The binder, an antibody Fv, covers a surface made of exposed strands, a loop between them and neighbouring helices. That surface belongs to a PqqD family protein from Brevundimonas.

Target sequence: MNVSETFVADPEVVASEVDGGAALLDLRSSQYYGLNPVGAFVWDQIQTPKTLDALASAVADAFDVGVSDCRADIARLLEDFASAGVVQRHA

Starting design: VH: EVQLVQSGAEVKKPGESLKISCKGSGYEDELDLIGWVRQMPGKGLEWMGVILIELSKKRYSPSFQGQVTISADKSISTAYLQWSSLKASDTAMYYCARHDEVLSFGGEFETETVWGKGTTVTVSS VL: QSVLTQPPSASGTPGQRVTISCSGSSSNIGRQFVYWYQQLPGTAPKLFIYRNNDRPSGVPDRFSGSKSGTSASLAISGLRSEDEADYYCAAVDSEEKKRVFGTGTKVTVL

Residues are numbered sequentially along each chain, not by an antibody scheme. All structures and binding effects here are computed, and it would take experiments to confirm them.

## Trial 1: light-chain 33

Does light-chain F33D make the binder bind better? No, predicted binding is far worse. F33 lies against target D80, S83 and A84 and shares a backbone hydrogen bond with S83. The mutant has no reliable modelled pose, but replacing a ring with a negative charge beside D80 plausibly costs packing and adds repulsion.

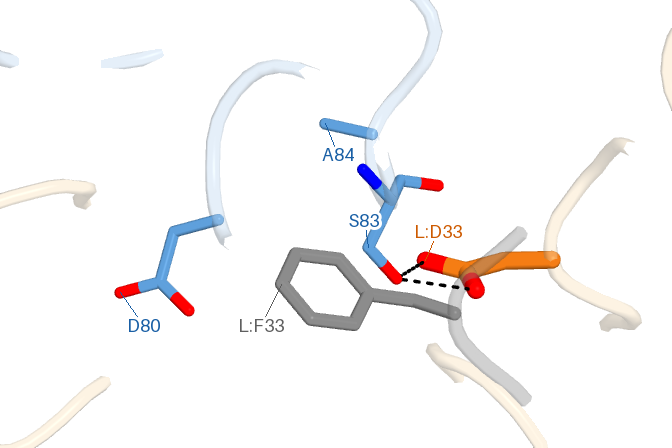
Light-chain F33D near target D80, S83 and A84, with the old side chain gray, the new one orange and target residues blue. The close-ups each come from a single predicted structure, whose polar contacts are dashed; the text counts only contacts that most of the models share.

## Trial 2: heavy-chain 35 and 107

Does heavy-chain G35L+G107D leave binding better or worse? Neither; predicted binding is about equal, so the starting design stays. L35 rests on target S30, which glycine only grazed, while D107 finds no lasting partner. Added contact need not mean a better design.

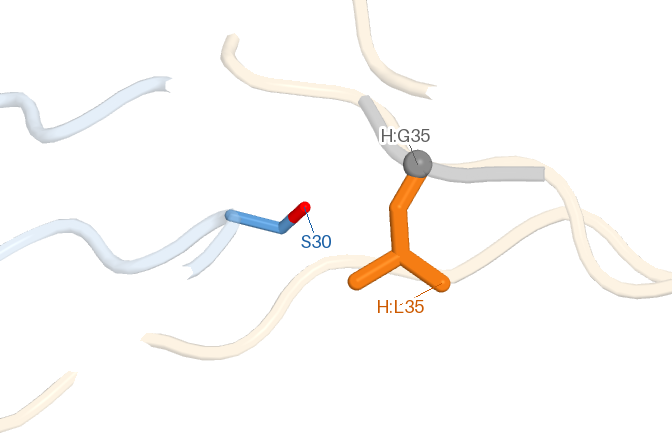
Heavy-chain G35L beside target S30.

## Trial 3: position 33 in both chains

What comes of heavy-chain L33N + light-chain F33V? A large predicted reduction in binding. The leucine covers target L25, S30 and Q31, and the phenylalanine covers the helix end. The mutant cannot be placed with confidence, though a polar replacement and a smaller one could each remove useful packing.

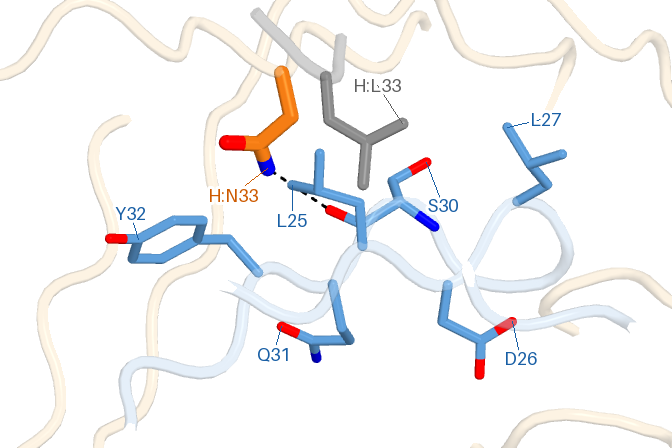
Heavy-chain L33N among target L25, L27, S30 and Q31.

## Trial 4: heavy-chain 105, light-chain 31

Does heavy-chain F105V + light-chain R31S impair binding? No, predicted binding improves, and both mutations are carried forward. V105 keeps the backbone hydrogen bond to target N36 and the contacts with V38 and D73, while exchanging I74 for L77. Light-chain 31 only skims A82 and S83 either way. A compact valine may fit better between the helices, but its effect is not isolated.

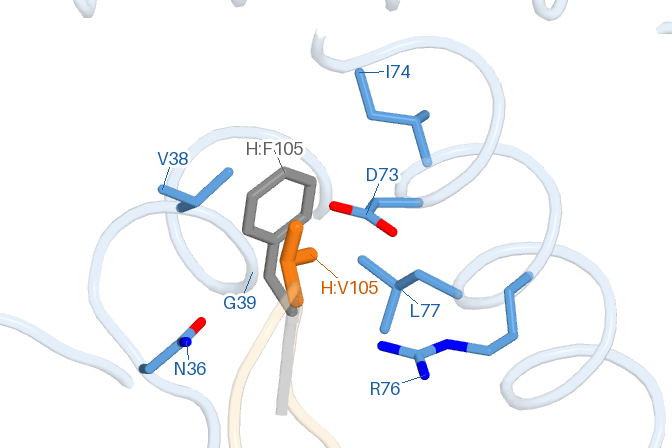
Heavy-chain F105V among target N36, V38, D73, I74 and L77.

## Trial 5: light-chain 51 and 97

Does binding survive light-chain R51V+K97R intact? No, it is predicted to weaken sharply. V51 loses the salt bridge to target D80. R97 keeps the bridge to E12 and adds one to D10, but sits close to the target's positive R28. Contacts with target L25 and Q31 also disappear elsewhere. The extra bridge apparently cannot offset these costs.

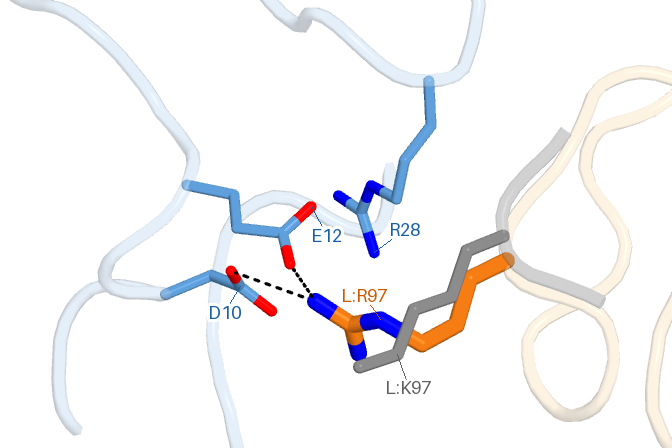
Light-chain K97R near target D10, E12 and R28.

## Trial 6: light-chain 32 and 33

Does light-chain Q32L+F33Y improve binding? No, predicted binding stays about the same, and neither is kept. L32 trades a hydrogen bond to the backbone of target G85 for contact with S83. Y33 holds on to S83 and A84 and hydrogen-bonds to D80, suggesting that a similar ring is acceptable here.

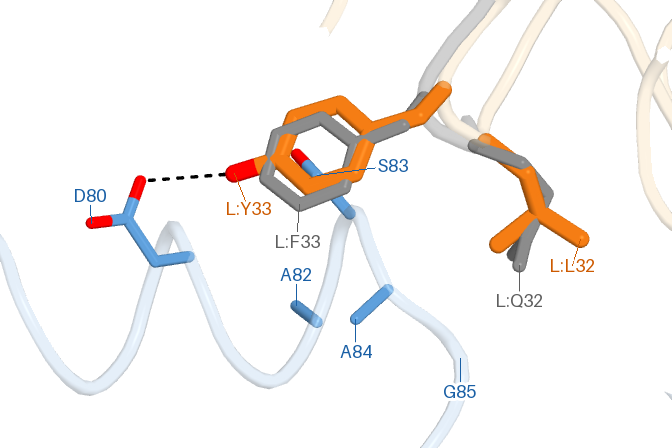
Light-chain Q32L+F33Y beside target D80, S83, A84 and G85.

## Trial 7: light-chain 35

Is light-chain Y35I better or worse than the best design so far? Worse, by prediction. Tyrosine hydrogen-bonds to target Q31, which the shorter, nonpolar isoleucine hardly reaches. Heavy-chain V105 also loses its backbone bond to target N36, so the cost may extend beyond the mutated site.

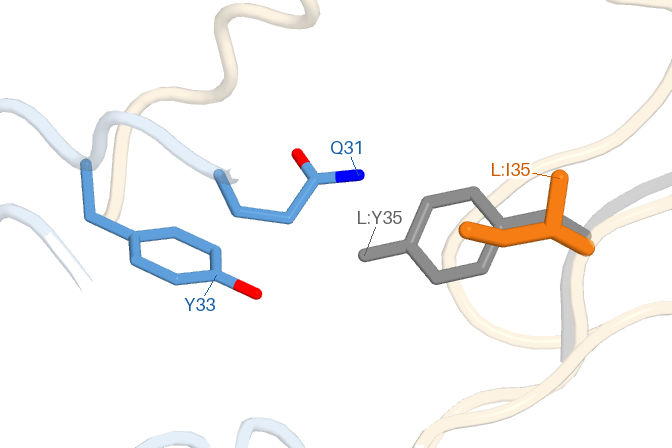
Light-chain Y35I near target Q31 and Y33.

## Trial 8: heavy-chain 103, light-chain 51

What is the outcome of heavy-chain L103Y + light-chain R51K? A steep fall in predicted binding. Y103 retains contact with target Y33 and the backbone bond with G34, but loses F81. K51 still forms a salt bridge with D80. Tyrosine may be too bulky for leucine's hydrophobic niche, although the lysine could contribute too.

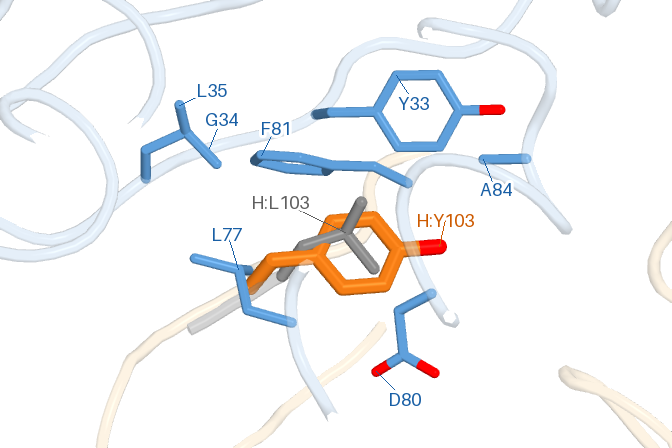
Heavy-chain L103Y among target Y33, G34 and F81.

## Trial 9: heavy-chain 99, light-chain 33

Does heavy-chain H99I + light-chain F33W harm binding? Yes, predicted binding is badly impaired. Both residues keep their partners: target Q31 and Y32 for I99, and D80, S83 and A84 for W33. However, light-chain R51 loses its salt bridge to D80, perhaps because the larger ring crowds it.

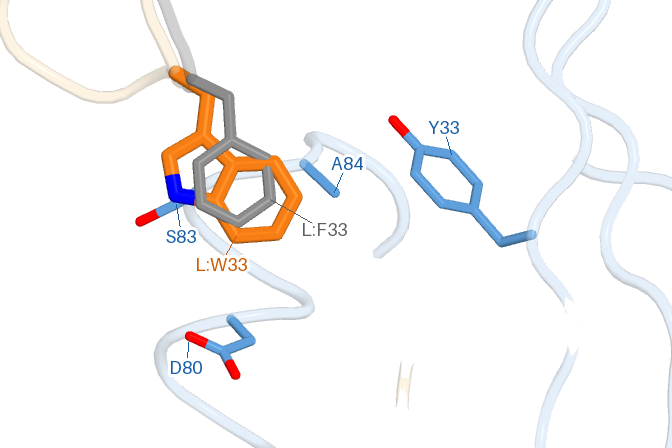
Light-chain F33W beside target Y33, D80, S83 and A84.

## Trial 10: heavy-chain 99

Does binding come through heavy-chain H99T intact? No, it is predicted to weaken. Like histidine, threonine touches target Q31 and pairs with the backbone of Y32, so the contacts do not explain the loss.

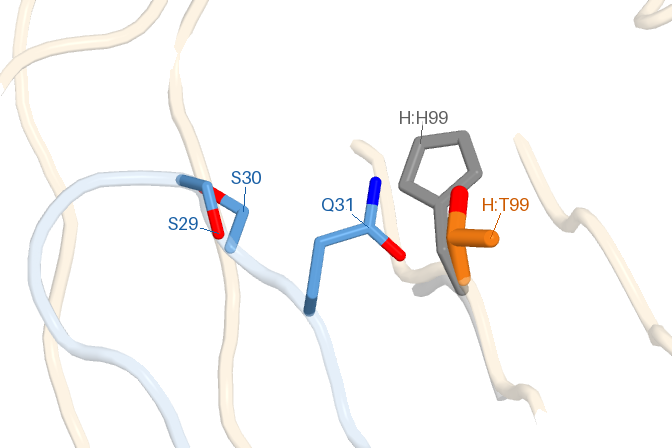
Heavy-chain H99T near target S29, S30 and Q31.

## Trial 11: light-chain 32

Does light-chain Q32R make the binder bind better? Yes, predicted binding goes up, and R32 is kept. A hydrogen bond to the backbone of target G85 gives way to packing against S83 and G85. A long, positive side chain may suit the partially negative end of this helix.

Elsewhere, heavy-chain H99 swaps packing on target Q31 for a backbone hydrogen bond. The gain comes even though heavy-chain R59 loses its salt bridge to E12 and light-chain Y35 its hydrogen bond to Q31.

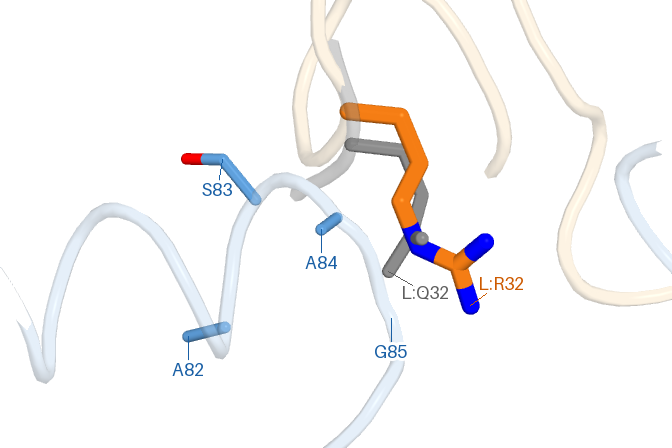
Light-chain Q32R beside target A82, S83, A84 and G85.

## Trial 12: heavy-chain 99 and 102

Does heavy-chain H99I+V102T leave binding better or worse? Better, by prediction, and both join the design. I99 lies against target Q31 in place of histidine's hydrogen bond and preserves the backbone pairing with Y32. T102 settles on G34, which valine only brushed. Closer packing along the strand may be the reason, though neither mutation can claim it alone. Since I99 is acceptable here, suspicion for trial 9 shifts toward the tryptophan.

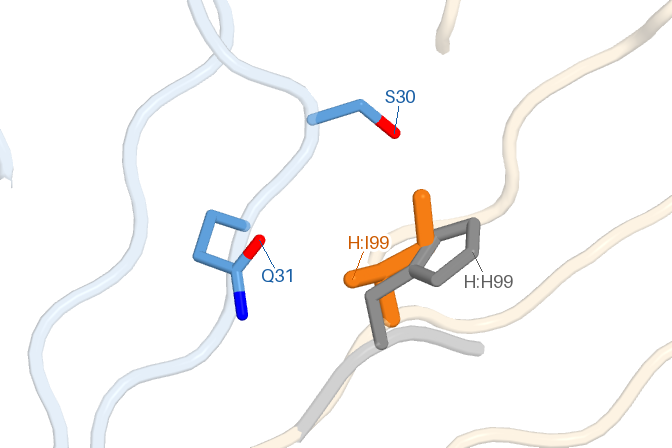
Heavy-chain H99I near target S30 and Q31.

## Trial 13: heavy-chain 59, light-chain 32

What does heavy-chain R59N + light-chain R32K do to binding? It brings a large predicted reduction. N59 keeps target L27 but lets go of R28, as does light-chain K97. K32 still touches G85 and also meets S83. A looser hold on the R28 loop is a plausible cause, though the lysine cannot be cleared.

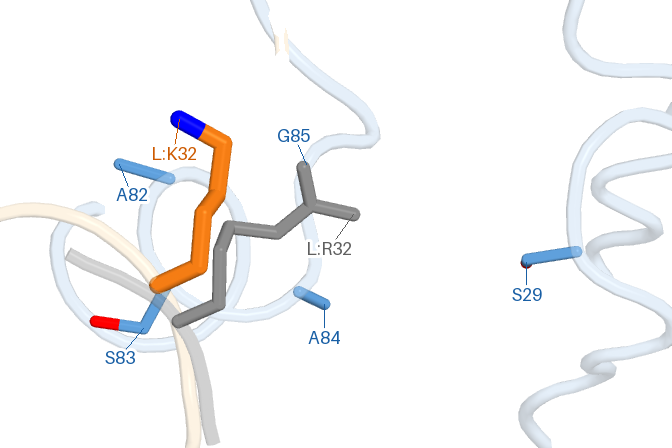
Light-chain R32K near target S29, S83 and G85.

## Trial 14: heavy-chain 109, light-chain 35

Does heavy-chain F109Y + light-chain Y35F impair binding? Yes, predicted binding declines. Y109 gains hydrogen bonds to target R76 and D80, and light-chain 35 stays in marginal contact with Q31. Meanwhile, heavy-chain E101 loses its hydrogen bond to Q31, and heavy-chain T102 its packing against G34. These losses along the strand may outweigh the new bonds.

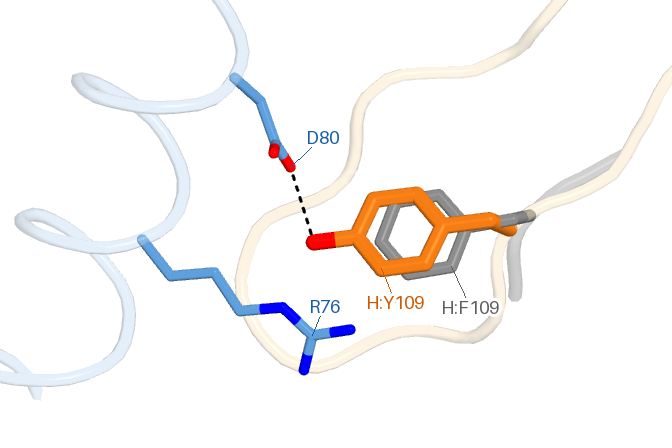
Heavy-chain F109Y beside target R76 and D80.

## Trial 15: heavy-chain 105

Does binding survive heavy-chain V105L intact? No, it is predicted to weaken greatly. Valine nestles against target V38 and L77 while its backbone bonds to N36; leucine merely grazes N36 and L77. Both are hydrophobic, and the larger phenylalanine also made that bond, so shape probably matters more than size alone.

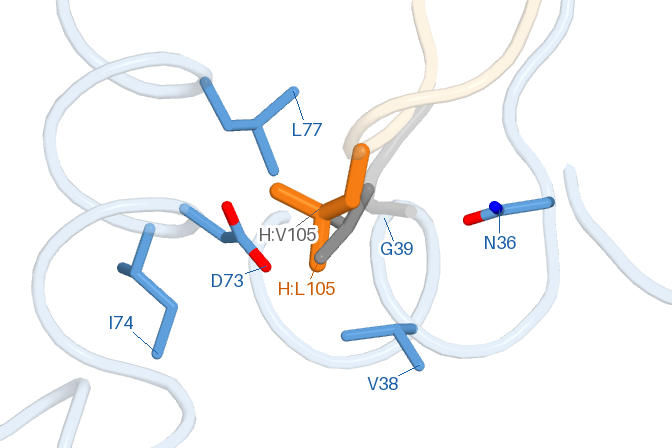
Heavy-chain V105L among target N36, V38 and L77.

## Trial 16: heavy-chain 104 and 109

Does heavy-chain S104R+F109L strengthen binding? No, predicted binding is much worse. R104 makes fuller contact with target N36 than serine did, while L109 loses a faint contact with D80. These changes hardly explain the drop; the mutations might disturb the shape of their own loop, CDR-H3.

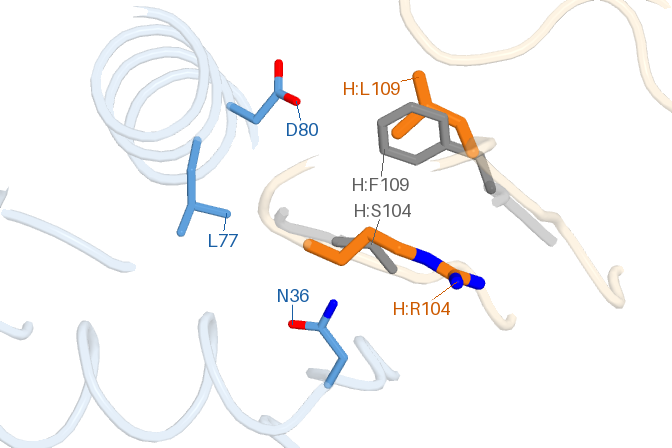
Heavy-chain S104R+F109L near target N36, L77 and D80.

## Trial 17: light-chain 51

Is light-chain R51Y better or worse than the best design so far? Far worse, by prediction. Tyrosine gives up the salt bridge to target D80 and scarcely reaches Y33, while heavy-chain contacts around target L25 and L27 rearrange. Together with trials 5 and 9, this suggests that D80 needs a positive partner.

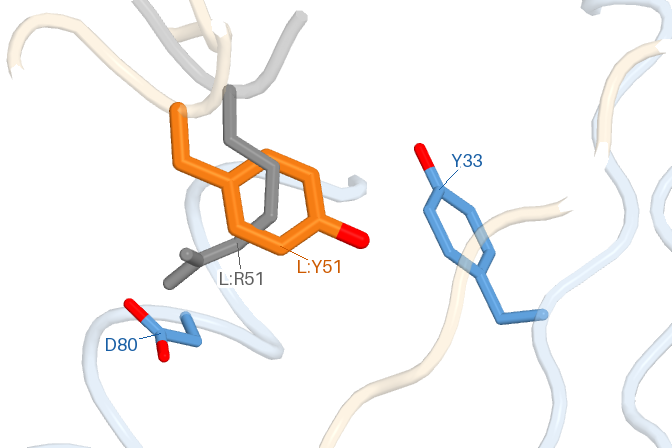
Light-chain R51Y beside target Y33 and D80.

## What the target wants

The best design overall comes from trial 12 and carries heavy-chain H99I+V102T+F105V and light-chain R31S+Q32R. It is predicted to bind far better than the start, with a confidently modelled interface.

Final design: VH: EVQLVQSGAEVKKPGESLKISCKGSGYEDELDLIGWVRQMPGKGLEWMGVILIELSKKRYSPSFQGQVTISADKSISTAYLQWSSLKASDTAMYYCARIDETLSVGGEFETETVWGKGTTVTVSS VL: QSVLTQPPSASGTPGQRVTISCSGSSSNIGSRFVYWYQQLPGTAPKLFIYRNNDRPSGVPDRFSGSKSGTSASLAISGLRSEDEADYYCAAVDSEEKKRVFGTGTKVTVL

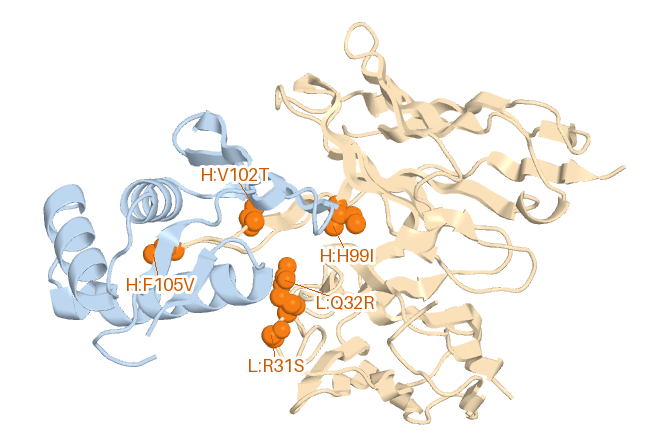
The final complex, with the target pale blue, the binder pale orange and side chains that differ from the start as orange spheres.

The predictions favor a CDR-H3 that pairs with the target's exposed strand, joining the backbones of heavy-chain 99, 101 and 103 to target Y32 and G34. Along it, they prefer I99 together with T102, leucine at 103 against target Y33 and F81, and compact valine at 105 against V38 and L77. Hydrophobic heavy-chain L31, L33, V50 and L52 cover the patch around target L25 and L27, while the long side chains of heavy-chain R59 and light-chain K97 lie against R28.

At the helix end, the predictions favor light-chain arginine at 51 to pair with target D80, phenylalanine or tyrosine at 33, and arginine at 32. Tyrosine remains the preferred residue at light-chain 35.

They argue against an acid at light-chain 33, an uncharged residue at light-chain 51, threonine at heavy-chain 99 and leucine at heavy-chain 105. Bulkier residues at light-chain 33 and heavy-chain 103 also look risky, though they appear only in paired mutations. Above all, the predictions favor preserving the strand pairing and the D80 salt bridge over collecting extra polar contacts elsewhere.